A proline flanked by aspartates on one side and an isoleucine on the other marks a stretch of loop on dTDP-4-dehydrorhamnose 3,5-epimerase. This loop forms much of the site addressed here by a 64-residue minibinder with two helices.

Target sequence: MNIEKTFIADLVVLNPSIYNDERGYFFEAYNQSKFNKNGIEYQFIQDNQSFSKRGVIRGLHLQINPFAQAKLVRVLEGEILDVAVDLRKNSPTYGKHFSVVLSSENKKQLMVPHGFAHGFSVLSETASVLYKVDQIYHKESERGIRYDDPILAIDWQINPEEVIVSEKDLILPSLNEVNWSFE

Starting binder sequence: MSLSDLSRYEELRGRVRRRLNREAWREAHAAHGGSKSPEARREQRREVREAVEARLDAALAAEL

Structure prediction before any mutation:
């Protein structure tokens, strides 16, 4: 596998080694030993999966300490714009975001560290997204930032008139309104 | 410039970009006859990004 560093420390894109033949393809989506060898040492304990329609935006979500989650995100079917926002208090890139297209075709993955808010927009007619986490879901530790925050200014690459966002995500604060931090 | 002034500037820039993005999407959608094909959508995304980048400085200057 190949690791693509981003301009944000610890946030990396993974490009798997894909083996093709007449029947289709095979790749190791996750291999703990090989990931550890490349400095990705999270102990993933749970897999989450979602199905979403075109125009859906989910996020931006994180869990705060001591229930912080790292997320290894990949697409099983379809195409998403995957987005991570650095919310680590003392990071030189605090409040910056990175986005990347993940798809069943490109097989790319995004390794989202602790302290990042995460979300995605659905670019295809449908998308099935799977992500591994290293910490259990903890409702009281959930925090988030509004998807349309003007400081973040995220380009979700979908027509704003087609955006579909849950009620829960619409009431998330903007970056200027948060009363919490990630240490 | 203070950190507070920089934050207000970044917020203004983001709001202007968001308005331009909405306008550009309406133009691109109309220019493609409302097509929702994957090819048309990929082209619309490209056209929108180009239009926003082309207009942002002038639109921001008008707000200052």
């Amino acid at each position: 596998m190949n690791i693509e560093k981003t301009f944000i420390a610890d946030l990396v894109v993974l490009n798997p080694s894909i083996y093709n033949d007449e029947r289709g393809y095979f790749f190791e989506a996750y291999n703990q030993s090989k990931f550890n060898k490349n400095g990705i040492e999270y102990q993933f304990i749970q897999d989450n999966q979602s199905f979403s329609k075109r125009g859906v935006i989910r996020g931006l979500h994180l869990q705060i300490n001591p229930f912080a989650q790292a997320k290894l995100v990949r697409v099983l079917e379809g195409e998403i714009l995957d987005v991570a926002v650095d919310l680590r208090k003392n990071s030189p890139t605090y409040g910056k975001h990175f986005s990347v297209v993940l798809s069943s075709e490109n097989k790319k993955q995004l390794m989202v560290p602790h302290g990042f808010a995460h979300g995605f927009s659905v670019l295809s007619e449908t998308a099935s997204v799977l992500y591994k986490v290293d910490q259990i879901y903890h409702k009281e530790s959930e925090r988030g930032i509004r998807y349309d925050d003007p400081i973040l200014a995220i380009d979700w690459q979908i027509n704003p008139e087609e955006v579909i966002v849950s009620e829960k995500d619409l009431i998330l604060p903007s970056l200027n309104e948060v009363n919490w931090s990630f240490e | 410039m203070s950190l507070s002034d920089l934050s207000r500037y970044e917020e203004l820039r983001g709001r202007v970009r968001r308005r331009l993005n909405r306008e550009a999407w309406r133009e691109a959608h109309a220019a493609h006859g409302g097509s929702k094909s994957p090819e048309a959508r990929r082209e619309q995304r490209r056209e929108v990004r180009e239009a926003v980048e082309a207009r942002l400085d002038a639109a921001l200057a008008a707000e200052l």

That proline, target P150, lies against E11 and R15 of the binder's first helix, while binder R18 pairs with target D148. Farther along, binder R22 and W25 meet a second target proline, P160. The binder's second helix brings R41 near target R54 and E162. All structures and binding effects described here are computed, not measured.

## Mutant 1: W25L

Relative to the starting design, W25L is predicted to bind far worse. The tryptophan, in the binder's first helix, rests against target I158, N159 and P160. With leucine in its place, the binder can no longer be positioned reliably on the target. Leucine is hydrophobic too, but probably too small to cover the stretch of loop that the indole spans. Tryptophan stays.

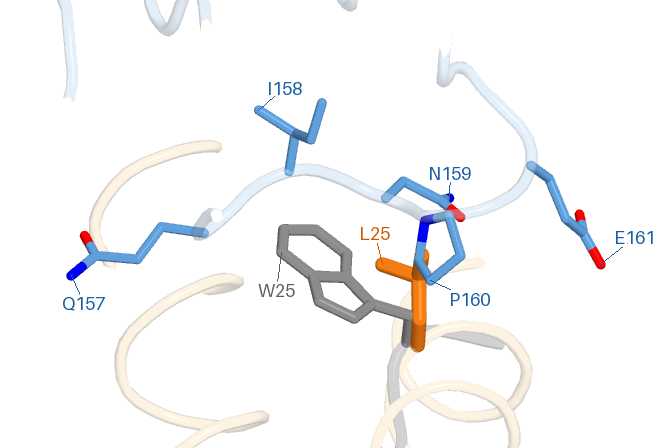
W25L laid onto the earlier design's pose, with the old side chain in gray, the new one in orange and target residues Q157 to E161 in blue. Only one of the repeated predictions is pictured each time, with dashes for its possible hydrogen bonds; only those that persist from model to model count as bonds in the text.

## Mutant 2: G14A

With G14A, the binder is expected to underperform the starting design. The glycine, also in the first helix, only grazes target P150 and A153, yet adding a methyl group leaves the binding mode uncertain. Alanine normally favors a helix, so the likelier difficulty is a lack of room where helix and target loop approach each other. The replacement is dropped.

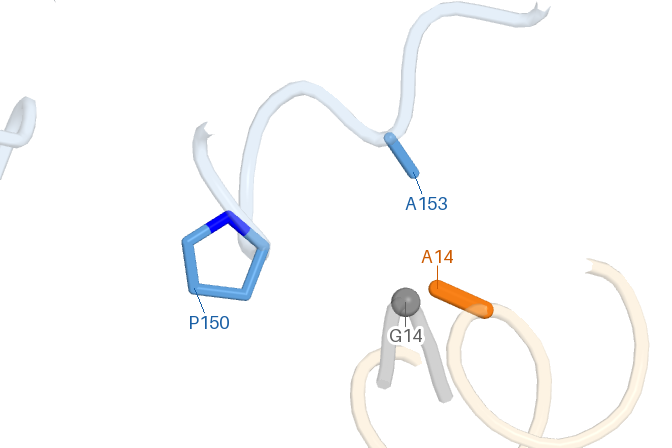
G14A on the binder, beside target P150 and A153.

## Mutant 3: R15M

The R15M replacement leaves predicted affinity for the target about where it was. Methionine lies against target P150 from the first helix, as arginine does, and elsewhere binder R26 settles against target E161. One long, flexible side chain seems to serve as well as another here, which suggests that the charge contributes little. The starting design remains the best so far.

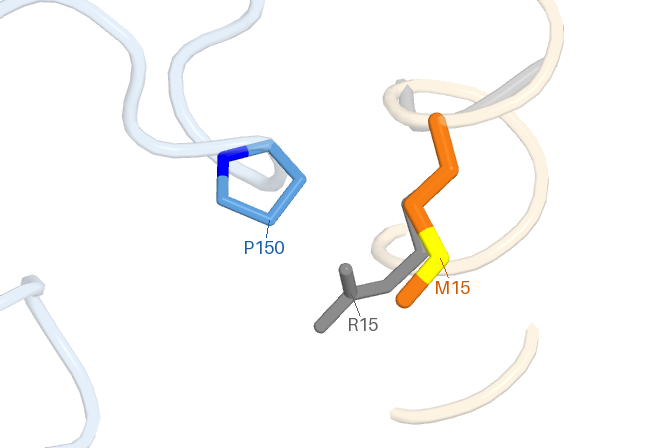
R15M on the binder, facing target P150.

## Mutant 4: R15L

Computed affinity following R15L turns out higher. The partner is still target P150, so the contacts alone do not explain the gain. Since methionine also removes the charge and brings no benefit, shape may be what counts: leucine is compact and branched, and has less flexibility to lose against the proline ring. R15L is carried forward in the best design so far.

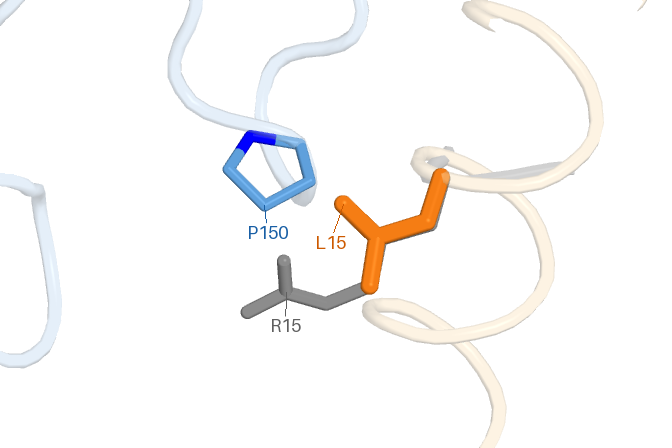
R15L on the binder, facing target P150.

## Mutant 5: W25M

Compared with the best design so far, W25M is predicted to bind much more weakly. In this background, binder W25 both covers target I158, N159 and P160 and donates a hydrogen bond to the I158 backbone. Methionine offers neither a broad, flat face nor a ring NH, and the mutant yields no dependable bound arrangement. Flexibility apparently cannot substitute for the indole, and W25 is retained.

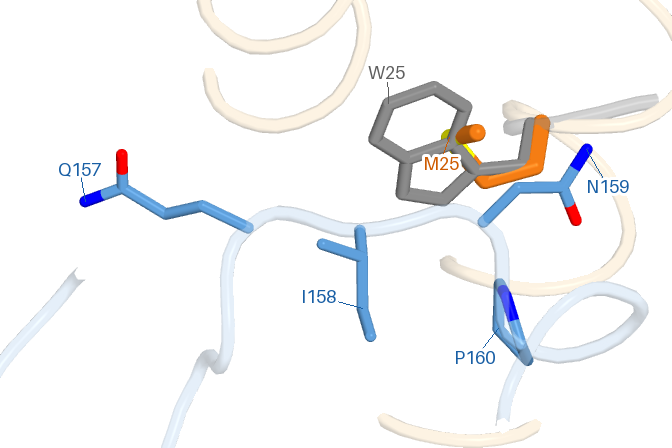
W25M laid onto the earlier design's pose, with target Q157 to P160.

## Mutant 6: L15P

The L15P mutant underperforms the best design so far in the prediction. Unlike leucine, the new proline keeps no lasting contact with target P150. Binder E11 also leaves P150, and binder R18 loses its salt bridge to target D148, although binder R49 gains a hydrogen bond to target Q157. Proline lacks the backbone NH that a helix needs, so local distortion may explain why its neighbors suffer too. Leucine is kept.

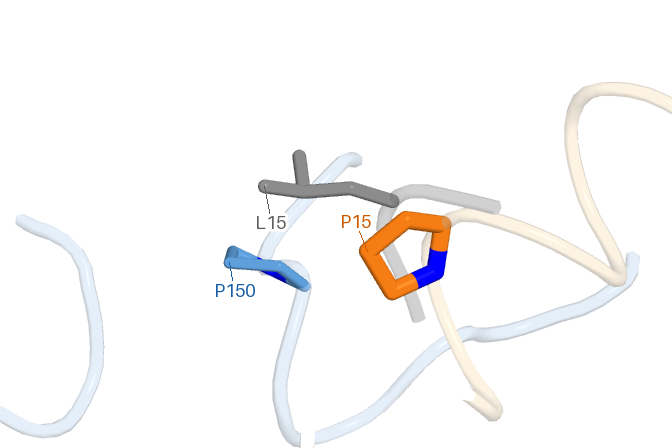
L15P on the binder, shown with target P150.

## Mutant 7: E10L

The E10L replacement boosts predicted affinity for the target. Glutamate at this first-helix position merely brushes target P150 and I151, whereas leucine fits against I151, plausibly a better match for that nonpolar side chain. Other contacts shift as well: binder R42 forms salt bridges with target E79 and E105, binder R41 meets target E125, and binder R18 gives up its salt bridge to target D148. E10L joins R15L in the best design so far.

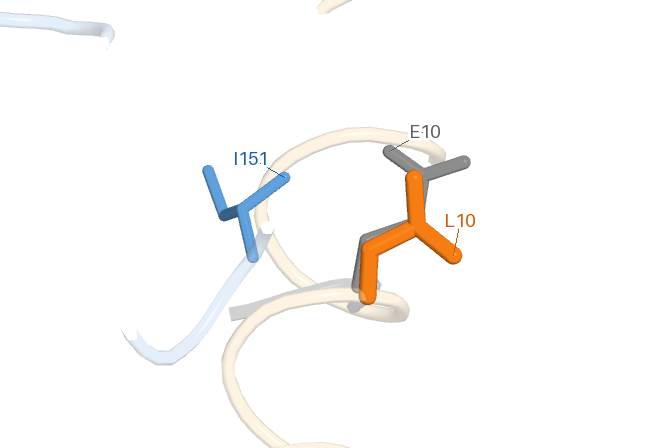
E10L on the binder, next to target I151.

## Mutant 8: R18F

Modelled affinity after R18F comes out higher. By this stage the arginine, midway along the first helix, holds only a hydrogen bond to the backbone of target D148. Phenylalanine trades it for packing across target D148, D149, P150 and A153. The aspartates might seem to call for a positive partner, but this part of the loop appears to reward a flat ring that covers it. R18F is carried forward.

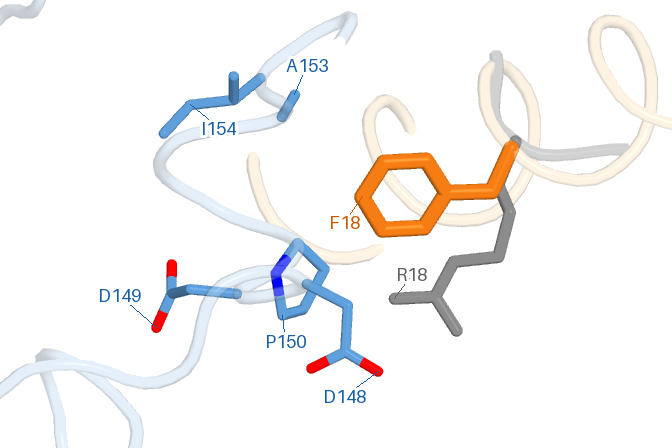
R18F on the binder, with target D148, D149, P150, A153 and I154.

## Mutant 9: W25V

Relative to the best design so far, W25V is expected to bind far worse. Without the indole on target I158, N159 and P160, the binder's placement again becomes doubtful, despite the improvements elsewhere on the first helix. Valine is short, and its β-branch is poorly suited to helices. Because helix-friendly leucine and methionine also fare badly, the missing ring is the more economical explanation. W25 remains.

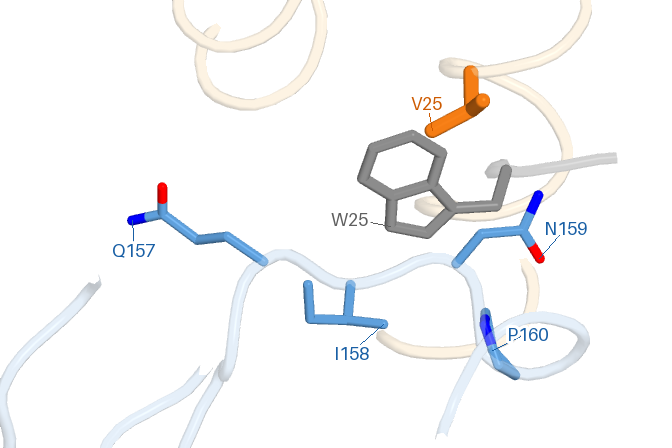
W25V on the binder, alongside target Q157 to P160.

## Mutant 10: R42K

With R42K, the binder is predicted to perform like the best design so far. The arginine reaches from the second helix to form salt bridges with target E79 and E105, while lysine only skims E79. These pairings evidently add little, perhaps because water competes well for charged groups at the edge of an interface. The replacement is not adopted.

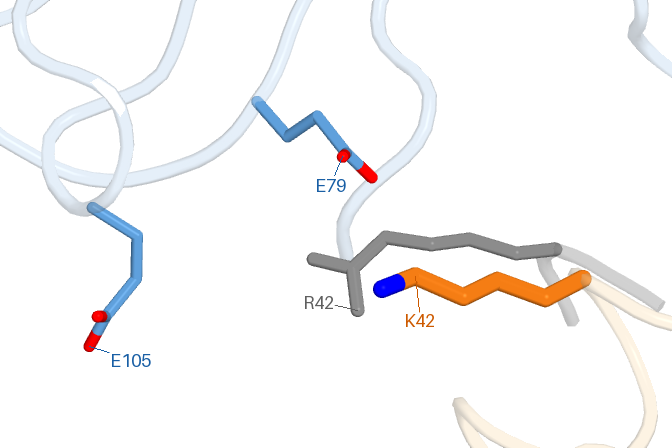
R42K on the binder, with target E79 and E105.

## Mutant 11: R41L

The R41L replacement raises computed affinity for the target. This second-helix arginine forms a salt bridge with target E125, but it also presses its positive charge close to target R54. Leucine keeps the packing against R54 without the like charge, which probably accounts for the benefit.

The surroundings rearrange. Binder K36 pairs with target E162, and binder R45 hydrogen-bonds to the backbones of target L123 and Q157. Meanwhile, binder R42 loses its salt bridges and binder W25 its hydrogen bond. The best design so far now carries E10L/R15L/R18F/R41L.

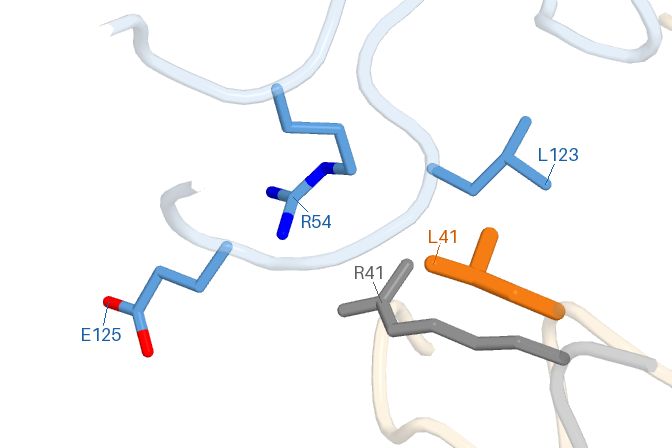
R41L on the binder, among target R54, L123 and E125.

## Mutant 12: A58E

Predicted affinity following A58E is essentially unchanged. The position lies near the end of the binder's second helix, where neither alanine nor glutamate keeps in touch with the target. The added charge therefore has no apparent partner, and a loss of packing between binder R26 and target E161 carries no evident cost. Alanine stays.

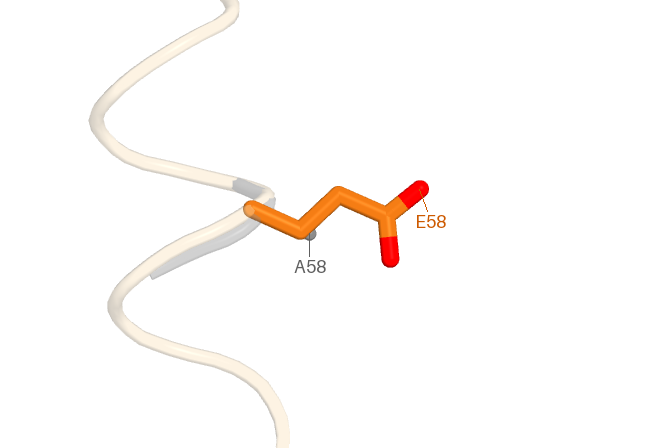
A58E on the binder, with no target residue near enough to be drawn.

## Mutant 13: G14L

Against the best design so far, G14L is predicted to bind far more weakly. Leucine brings a bulky side chain to the spot where glycine just reaches target P150 and A153, and no reliable complex emerges. Alanine is plainly harmful here and leucine much more so, as expected if the first helix must lie very close to the target. Glycine is retained.

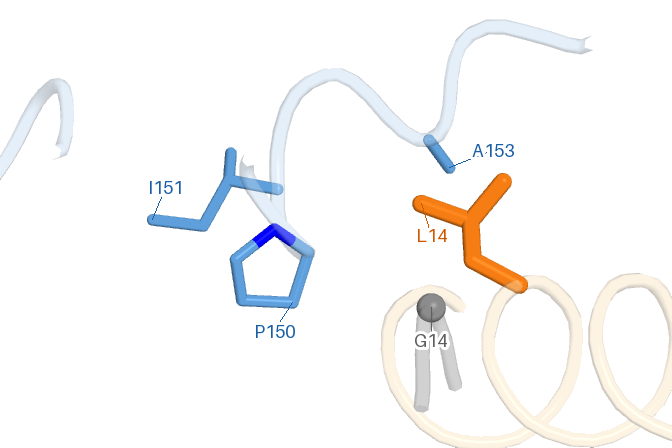
G14L on the binder, opposite target P150, I151 and A153.

## Mutant 14: L60V

The L60V mutant matches the best design so far in modelled binding. Neither side chain engages the target from this position near the binder's C terminus. The hydrogen bond from binder W25 to the backbone of target I158 reappears without improving the result, which suggests that the tryptophan's value lies mainly in its packing. L60V is set aside.

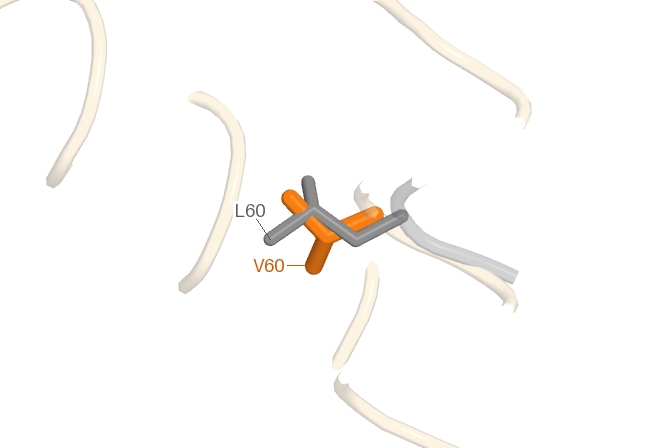
L60V on the binder, with no target residue within drawing range.

## Mutant 15: E11K

The E11K replacement spares predicted affinity for the target without improving it. Glutamate and lysine both lean on target P150 from the first helix. Tolerance of a charge reversal suggests that the contact runs through the methylene groups the two side chains share, with the charged tip mattering little. Glutamate is kept.

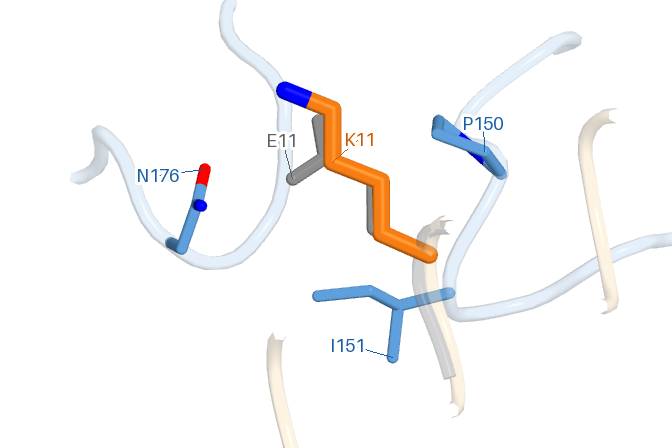
E11K on the binder, near target P150, I151 and N176.

## Mutant 16: H29K

Computed affinity after H29K turns out about the same. The histidine, late in the first helix, makes only glancing contact with target N159 and E162, whereas lysine forms a salt bridge with E162. The attraction may be offset by the cost of desolvating and ordering a flexible side chain. The replacement is not carried forward.

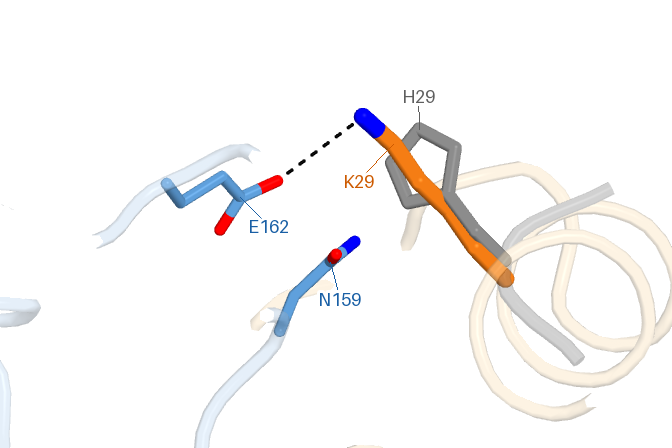
H29K on the binder, beside target N159 and E162.

## Mutant 17: K36Q

Relative to the best design so far, K36Q is expected to bind about equally well. The lysine sits in the loop between the binder's helices and pairs with target E162. Glutamine exchanges that salt bridge for hydrogen bonds to target R54 and E162, and also rests against R54. An amide can both donate and accept, which suits these oppositely charged neighbors, but the trade appears even. Lysine stays.

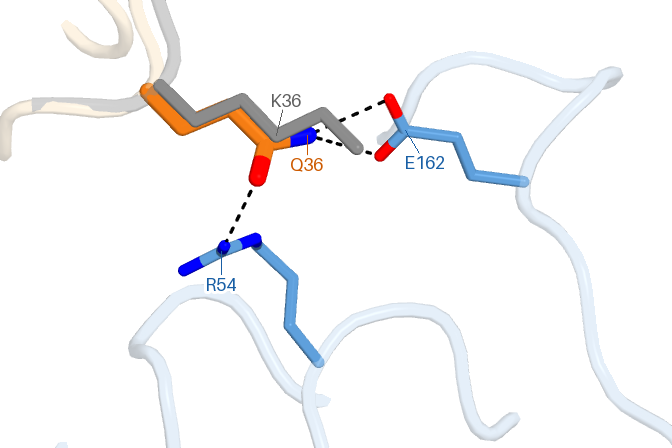
K36Q on the binder, with target R54 and E162.

## Mutant 18: K36N

With K36N, the binder's predicted performance is level with the best design so far. The shorter asparagine touches target R54 but gives up the lysine's link to target E162. Since lysine, glutamine and asparagine all fare alike, this loop position seems not to depend on any particular polar bond. K36N is not adopted.

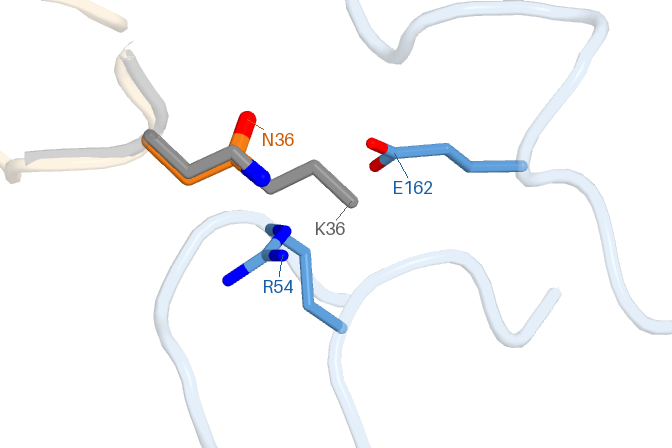
K36N on the binder, with target R54 and E162.

## The resulting binder

The best design overall is E10L/R15L/R18F/R41L. It is predicted to bind far better than the starting design, and its interface is modelled with confidence.

Final binder sequence: MSLSDLSRYLELRGLVRFRLNREAWREAHAAHGGSKSPEALREQRREVREAVEARLDAALAAEL

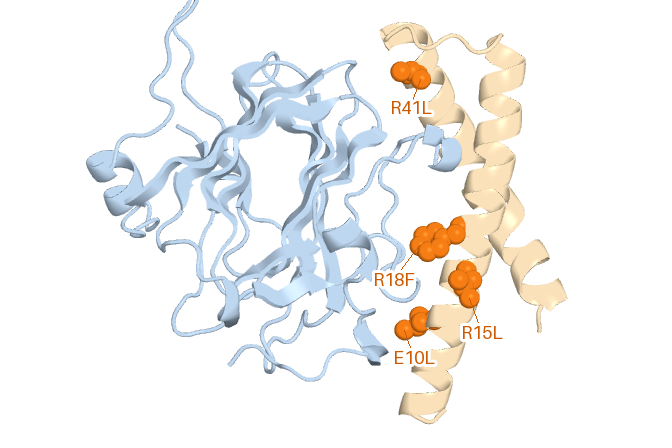
The whole final complex, with the target in pale blue, the binder in pale orange and the side chains of E10L/R15L/R18F/R41L as orange spheres.

## What the target asks of a binder

The predictions favor a helix laid closely along the target loop that holds P150 and P160. At the P160 end, binder position 25 needs the broad ring of tryptophan over target I158 to P160, and leucine, methionine and valine all fall far short. At the P150 end, the favored binder residues are leucine at 10 against target I151, leucine at 15 against P150, and phenylalanine at 18 across target D148 to P150 and A153. Between them, binder position 14 is best left as glycine, apparently to permit a close approach.

On the second helix, the predictions favor leucine at binder position 41 beside target R54. Binder R45 bonds to the target backbone nearby, though no mutant tests its contribution. The replacements tried at binder positions 11, 29, 36, 42, 58 and 60 make little predicted difference, even when a salt bridge is gained or lost.

Although the site is rich in acidic residues, the computed gains all come from exchanging a charged binder side chain for a well-fitted nonpolar one. The binder features to avoid are a smaller aliphatic residue at 25, added bulk at 14, proline at 15, and a positive charge at 41 crowding target R54.